The target was poly(3-hydroxybutyrate) depolymerase from Thiocapsa, possibly a single domain of it.

Target sequence: MADIFIERIHRLGLDRALDQVDALAELLVSELDAECTWNGNRLDFARSGASGCVEVTDSLLTLEVHLGFLFKPFRERIEQSIMEQLETLIPPSPC

Starting antibody Fv, numbered sequentially along each chain: VH: QVQLVQSGAEVKKPGASVKVSCKAFGYTSYDAVLHWVRQAPGQGLEWVGWILMGDGKTNYAQKFQGRVTMTRDTSISTAYMELSRLRSDDTAVYYCARLDYRDEDKFIWGQGTMVTVSS VL: DIQMTQSPSSVSASVGDRVTIACRASESVYDELNWYQQRPGKAPQLLIYAANDLASGVPSRFSGSGSGTDFTLTINSLQPEDFATYYCQQAEEDPPTFGGGTKLEIK

Co-folded model of the target and the binder:
Amino acid sequence: MADIFIERIHRLGLDRALDQVDALAELLVSELDAECTWNGNRLDFARSGASGCVEVTDSLLTLEVHLGFLFKPFRERIEQSIMEQLETLIPPSPC
Amino acid sequence: QVQLVQSGAEVKKPGASVKVSCKAFGYTSYDAVLHWVRQAPGQGLEWVGWILMGDGKTNYAQKFQGRVTMTRDTSISTAYMELSRLRSDDTAVYYCARLDYRDEDKFIWGQGTMVTVSS
Amino acid sequence: DIQMTQSPSSVSASVGDRVTIACRASESVYDELNWYQQRPGKAPQLLIYAANDLASGVPSRFSGSGSGTDFTLTINSLQPEDFATYYCQQAEEDPPTFGGGTKLEIK
Repeated sequence: MADIFIERIHRLGLDRALDQVDALAELLVSELDAECTWNGNRLDFARSGASGCVEVTDSLLTLEVHLGFLFKPFRERIEQSIMEQLETLIPPSPC
Repeated sequence: QVQLVQSGAEVKKPGASVKVSCKAFGYTSYDAVLHWVRQAPGQGLEWVGWILMGDGKTNYAQKFQGRVTMTRDTSISTAYMELSRLRSDDTAVYYCARLDYRDEDKFIWGQGTMVTVSS
Repeated sequence: DIQMTQSPSSVSASVGDRVTIACRASESVYDELNWYQQRPGKAPQLLIYAANDLASGVPSRFSGSGSGTDFTLTINSLQPEDFATYYCQQAEEDPPTFGGGTKLEIK
């Protein structure tokens, strides 16, 4: 199904989590030339060779990515890069 | 910028093995995948598999699973494809093709290696 | 495996003509469709990826379109170097599979 699936519990609450996903959407547009579309609490994104979605609740973030054949071999590298961005934008808990 | 040079033509008998090499010249990184694609005389293209140059992870087409082994030697920027238990319908030109993670719109191909399997 | 069907199998055209080549997948491949050009005696070269994105260095007279199961490659104002065999390839599912090719010949 999805090539990458990430689930993260957060304590930001819905509004702040949406703000952070909106920041991620801005990075996807500016750095990767992705198209992003909001549908409620779900961000859909697509670019050549990759697509996916981010969905948030008041305590959970779910990210799914589908990779085209040319990029499937790089799945682990892409997943690691996404995890690094999420650590910055959506800290898992108050420290 | 990157060029791929493959080993020379091979003539083999049924049941033998062949190992084709693909050496990269120019700047190369570990963030690359190398595909192997074959083309039987007068026919279209068929994907054989890929190898990640960084960690050596492979993915083979089911048709070739058990008969193909792909390896690489990063110290000399070279990938290898070995096909065993050859039969006449393995006669084809075998191409390597390289895609770097950062250069997603550049798919660089080697010149091809003719492998002929005949008794 | 996803079957890829190209049509026509060959086409004759003159320099300056506009040519379209069709590719049909047996199942949806979304936009994961590549086009390759193979000149006689040469390795294939990536022409278009993701249905409509030109590969680096490819002239703008080439364009791709389609999604799902039906795709086209269009060459506007043919040049002498465009006479070659063209292959589509689905890049959605393992194994990636190729169409049978379309040979573009000079008229």

All structures and binding effects here were computed, and experiments might show otherwise.

The first mutant changed VH leucine 99 to tyrosine, in CDR-H3, where the leucine had rested against target Leu70. Predicted affinity increased, making this the best design so far. The tyrosine kept that contact and also reached target Phe74. Its larger ring probably covered more hydrophobic surface, outweighing losses that included the salt bridge from VH Glu104 to target Arg47.

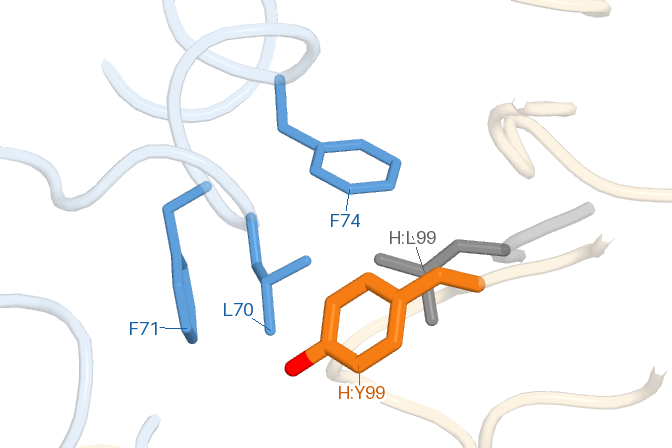
VH leucine 99 to tyrosine, with the old side chain gray, the new one orange, and target Leu70, Phe71 and Phe74 blue. Throughout, dashed lines are the polar contacts of just the one model drawn; a bond that most other predictions lack is treated as absent in the text.

Further along that loop came VH tyrosine 101 to phenylalanine. The tyrosine had packed against target Phe71, Phe74 and Ile78. Predicted binding was reduced, so the tyrosine stayed. The new ring met both target phenylalanines but lost Ile78, suggesting that removing the hydroxyl loosened the fit in this design.

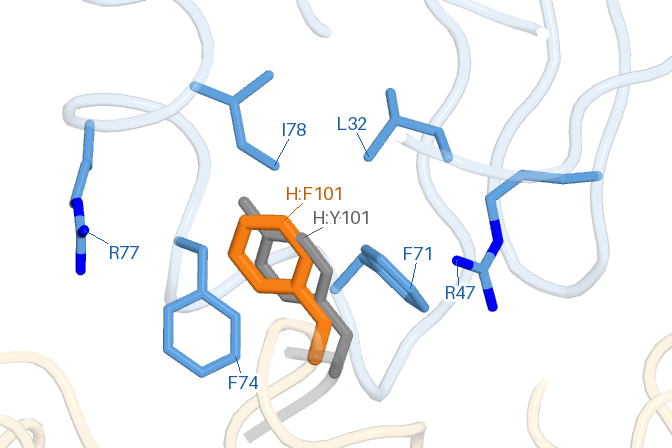
VH tyrosine 101 to phenylalanine, beside target Phe71, Phe74 and Ile78.

The next mutant paired VH aspartate 55 to arginine, in CDR-H2, with VL glutamate 92 to tyrosine, in CDR-L3. The aspartate had sat near the similarly charged target Glu76, while the VL glutamate grazed target His66 and Lys72. Predicted binding was essentially unchanged, and neither replacement was kept. The tyrosine leaned on His66, but the arginine hardly reached Glu76, perhaps explaining why reversing the charge brought no evident gain.

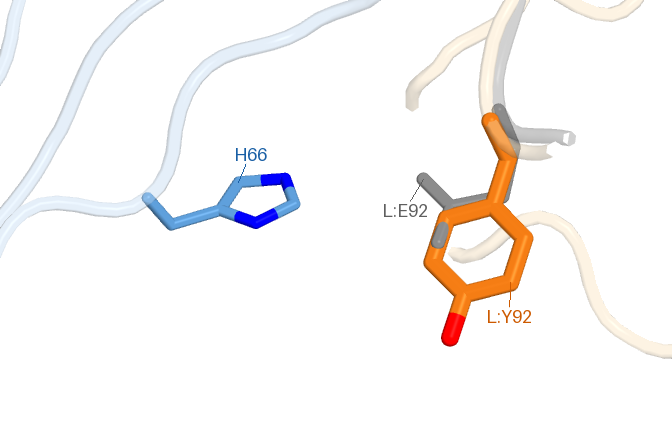
VL glutamate 92 to tyrosine, beside target His66.

Also in CDR-L3, VL aspartate 94 to threonine altered a residue that only brushed target Phe69. This left predicted binding about the same and was set aside. Threonine made equally faint contact, so the position seemed peripheral.

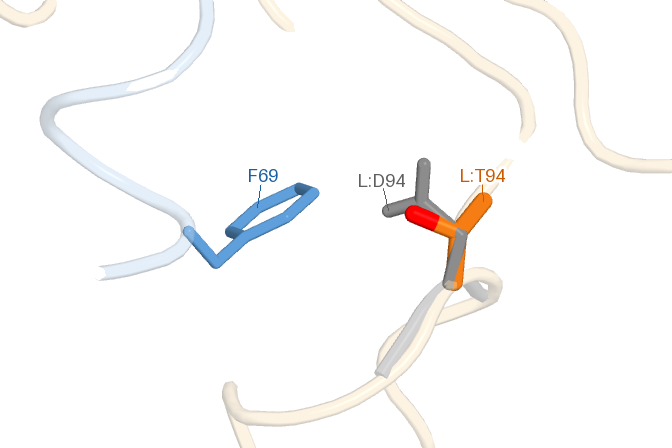
VL aspartate 94 to threonine, near target Phe69.

VH alanine 32 to isoleucine, in CDR-H1, came with VH arginine 102 to tyrosine, in CDR-H3. The alanine had skimmed target Phe74, and the arginine had lain against target Arg77 despite their shared charge. Predicted affinity decreased sharply, and both were dropped. The complex could not be modelled reliably, leaving no contacts to explain the loss or assign it to either replacement.

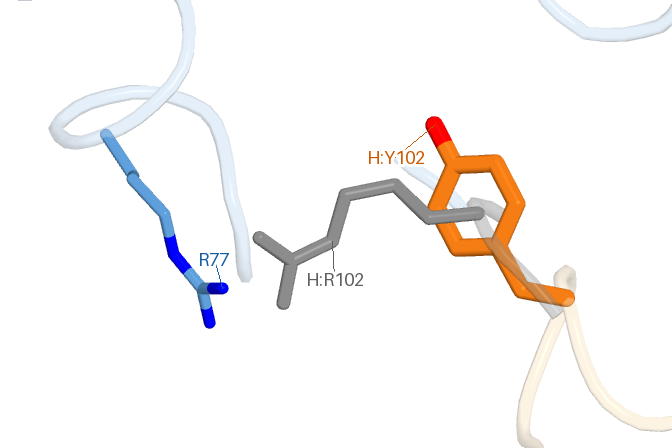
VH arginine 102 to tyrosine, with target Arg77.

Next were VH glutamate 104 to isoleucine and VH aspartate 105 to glutamate, both in CDR-H3. Glu104 had no stable partner by then, whereas Asp105 formed a salt bridge with target Arg47. Predicted binding was improved, and both joined the best design so far. Ile104 settled against target Leu70 and Phe71, while Glu105 gave up the bridge. VH Tyr99 and Tyr101 gained hydrogen bonds to the target backbone at Leu70 and Glu31, respectively. Burying a hydrophobic side chain plausibly helped, although neither replacement was tested alone.

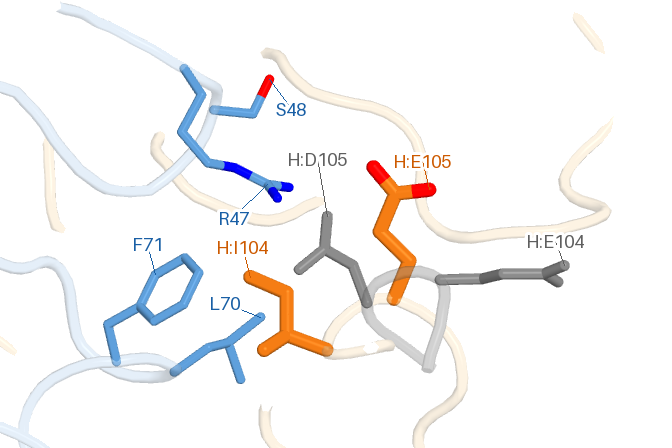
VH glutamate 104 to isoleucine and aspartate 105 to glutamate, with the old binder overlaid on the new pose, near target Arg47, Leu70 and Phe71.

Another mutant combined VH aspartate 31 to leucine, in CDR-H1, with VH aspartate 100 to tryptophan, in CDR-H3. Asp31 had made a salt bridge with target Arg77, and Asp100 had lightly touched target Phe74. Predicted binding was greatly reduced, and the pair was discarded. The tryptophan packed against Phe74 and the leucine against Arg77, but the bridge vanished, as did CDR-H3 hydrogen bonds to the backbone of target Ser30 and Glu31. The added packing apparently could not repay those polar losses.

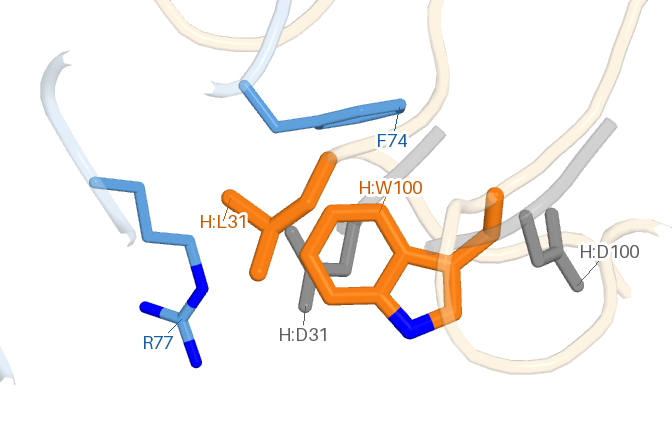
VH aspartate 31 to leucine and aspartate 100 to tryptophan, beside target Phe74 and Arg77.

Then came VH tyrosine 99 to lysine with VL proline 96 to tyrosine, in CDR-L3. Tyr99 had contacted target Leu70 and Phe74, and the proline had met target Phe69. Predicted affinity decreased, so neither was adopted. VL Tyr96 still touched Phe69, but the lysine lost Phe74 and the backbone hydrogen bond to Leu70. A flexible, charged chain was probably a poor substitute for the ring, though the VL change may have contributed.

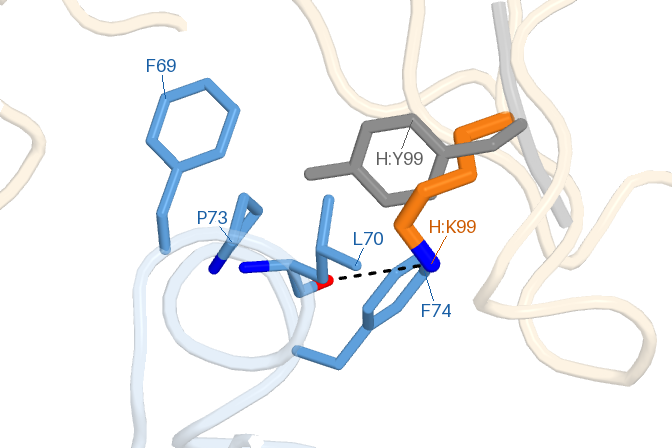
VH tyrosine 99 to lysine, near target Phe69, Leu70 and Phe74.

In CDR-H1, VH valine 33 to proline replaced a side chain nestled against target Pro73 and Phe74. A large decrease in predicted affinity followed, and the valine stayed. No trustworthy bound structure emerged. Proline restricts the backbone and lacks an amide hydrogen, so it may have distorted the loop.

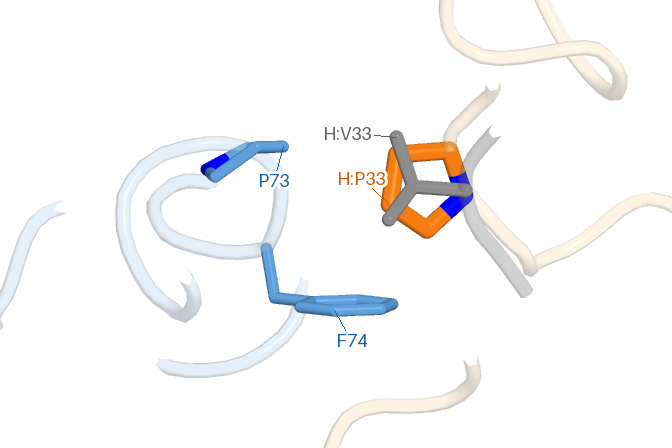
VH valine 33 to proline, with target Pro73 and Phe74.

VH isoleucine 104 to tyrosine revisited the residue covering target Leu70 and Phe71. Predicted binding was strongly reduced, and isoleucine was retained. The tyrosine found no lasting contact, and VH Tyr99 and Tyr101 lost their hydrogen bonds to the target backbone. This spot seemed to suit a compact hydrophobic group better than a long ring or the original glutamate.

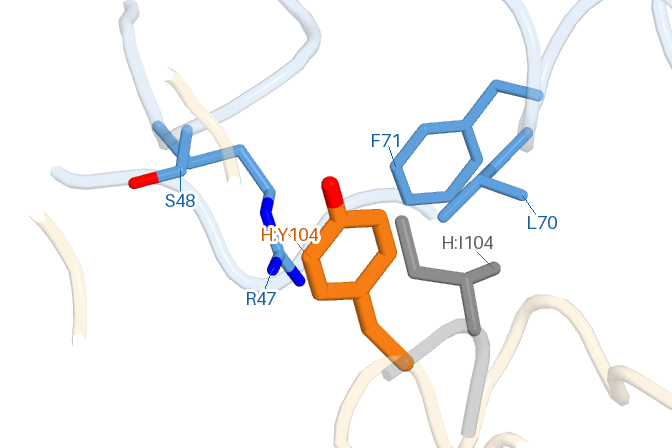
VH isoleucine 104 to tyrosine, near target Arg47, Leu70 and Phe71.

In CDR-H2, VH leucine 52 to isoleucine changed another neighbour of target Pro73 and Phe74. Predicted affinity decreased, and leucine remained. Isoleucine touched the same residues, so the contacts did not explain the difference.

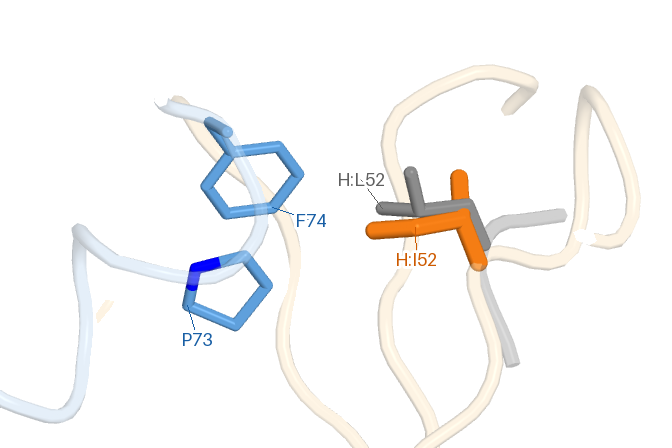
VH leucine 52 to isoleucine, beside target Pro73 and Phe74.

VH tyrosine 101 to isoleucine was tried with VL glutamate 32 to lysine, in CDR-L1. The tyrosine had lain against target Phe71, Phe74, Arg77 and Ile78, while the glutamate touched target Gly68 and hydrogen-bonded to the backbone of target Phe69. Predicted binding was reduced, and neither was carried forward. The isoleucine lost Arg77 and the hydrogen bond to target Glu31. The lysine met target Gly49 and Gly68 but lost the bond to Phe69, likely because its charged amine could not accept one. Either loss could have mattered.

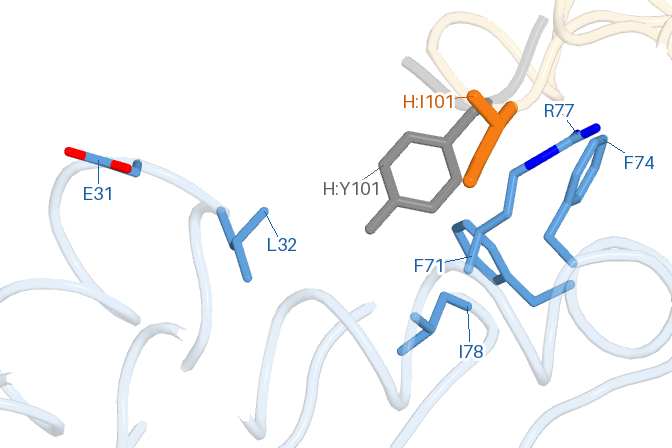
VH tyrosine 101 to isoleucine, among target Glu31, Phe71, Phe74, Arg77 and Ile78.

VH aspartate 31 to tryptophan returned to the salt-bridge partner of target Arg77. Predicted affinity decreased steeply, so the aspartate stayed. The tryptophan left Arg77 and merely grazed target Phe74, while VH Arg102 lost its salt bridge to target Glu31. Together with the earlier leucine mutant, this suggested that negative charge mattered more here than hydrophobic bulk.

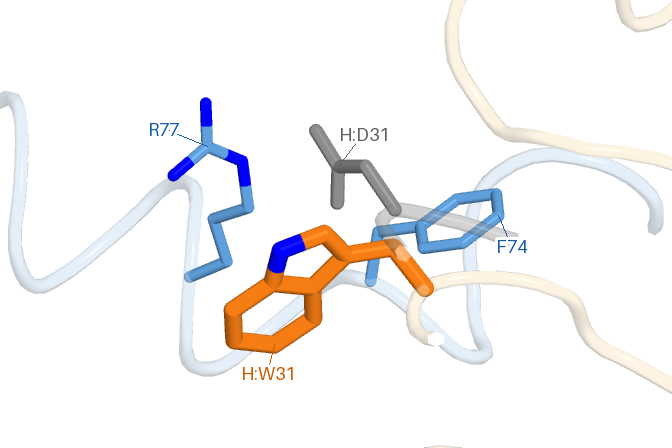
VH aspartate 31 to tryptophan, near target Phe74 and Arg77.

The following mutant joined VH tyrosine 101 to phenylalanine with VL glutamate 32 to aspartate. Besides their packing, the old residues had hydrogen-bonded to the target backbone at Glu31 and Phe69, respectively. Predicted affinity increased, and this became the best design so far. Phe101 traded its hydrogen bond for packing against Glu31 and this time retained target Ile78. Asp32 preserved the glutamate's contacts and added a salt bridge to target Lys72, which also gained a hydrogen bond from the VL Ala91 backbone. Since phenylalanine alone had reduced predicted binding earlier, the shorter acid was the likelier cause, but the surrounding loop had changed in between, so the credit remained uncertain.

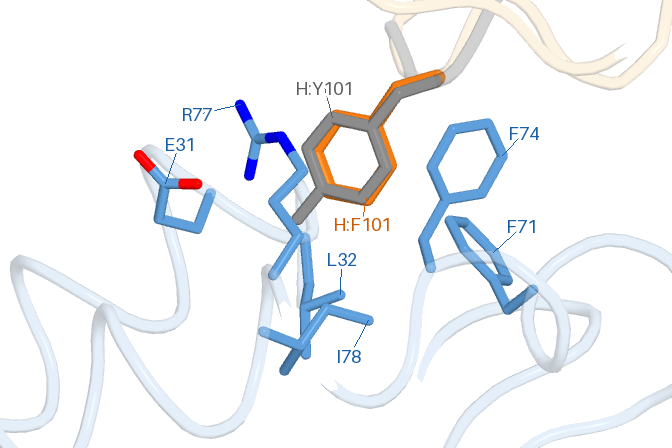
VH tyrosine 101 to phenylalanine, among target Glu31, Phe71, Phe74, Arg77 and Ile78.

VH aspartate 55 to asparagine neutralised a residue that by then had no consistent target contact. Predicted binding was effectively unchanged, and the replacement was not kept. Asparagine found no partner either, so charge there probably mattered little.

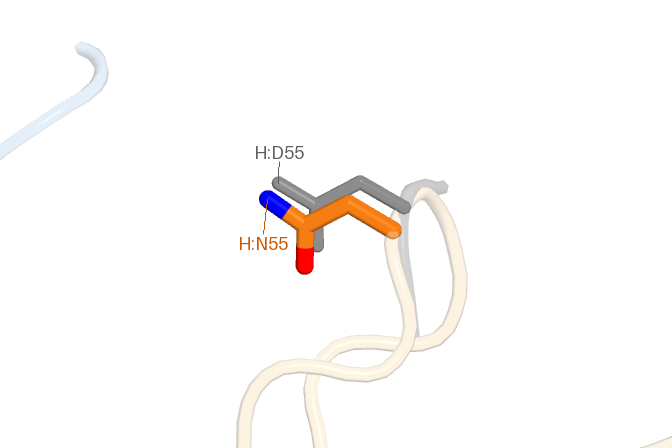
VH aspartate 55 to asparagine, with no target residue close enough to draw.

VH valine 33 to serine was combined with VL glutamate 92 to tyrosine. The valine had rested on target Pro73 and Phe74, and the glutamate had hydrogen-bonded to target His66. Predicted binding was greatly reduced, and both were rejected. The new residues kept those partners, but VH Tyr99 lost its hydrogen bond to target Leu70. Because the same VL replacement had appeared in an earlier neutral pair, suspicion fell, without proof, on placing a small polar serine against a hydrophobic surface.

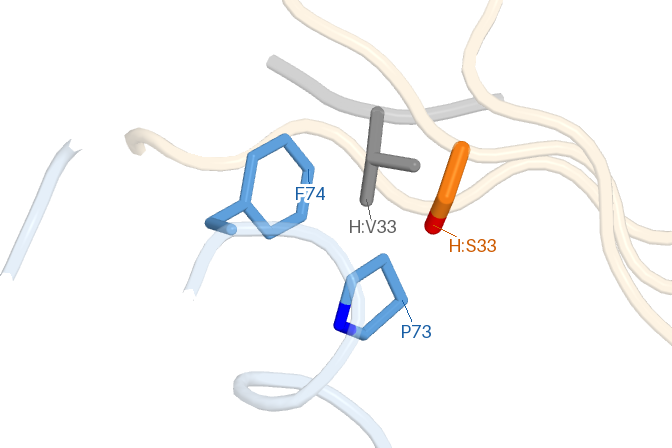
VH valine 33 to serine, beside target Pro73 and Phe74.

The best design overall carried VH Tyr99, Phe101, Ile104 and Glu105, together with VL Asp32. Its predicted binding was greatly improved over the start, and its interface was modelled with confidence.

Final sequence: VH: QVQLVQSGAEVKKPGASVKVSCKAFGYTSYDAVLHWVRQAPGQGLEWVGWILMGDGKTNYAQKFQGRVTMTRDTSISTAYMELSRLRSDDTAVYYCARYDFRDIEKFIWGQGTMVTVSS VL: DIQMTQSPSSVSASVGDRVTIACRASESVYDDLNWYQQRPGKAPQLLIYAANDLASGVPSRFSGSGSGTDFTLTINSLQPEDFATYYCQQAEEDPPTFGGGTKLEIK

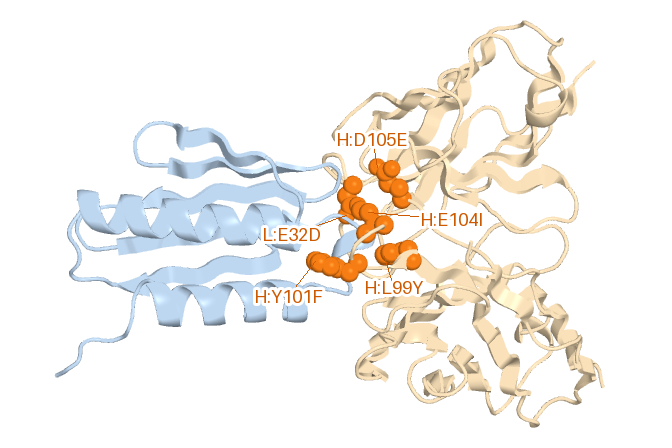
The whole final complex, with the target pale blue, the binder pale orange, and side chains that differ from the start as orange spheres.

The predictions favored close hydrophobic coverage of the target's Phe69, Leu70, Phe71, Pro73, Phe74 and Ile78. CDR-H3 supplied much of it, with tyrosine at VH 99, an aromatic ring at VH 101 and a compact, branched hydrophobic side chain at VH 104. Valine at VH 33 and leucine at VH 52 suited target Pro73 and Phe74, while VH His35 and Phe107 and VL Gln89, Ala91 and Pro96 surrounded target Phe69.

Around that core, the predictions favored acids facing the target's basic residues: aspartate at VH 31 for Arg77, and probably aspartate at VL 32 for Lys72. Replacements at VH 55 and VL 94 offered little. The clearest things to avoid were tryptophan in place of the VH 31 acid, proline at VH 33, tyrosine at VH 104 and, less severely, isoleucine at VH 52. Paired replacements also cautioned against serine at VH 33 and lysine at VH 99 or VL 32.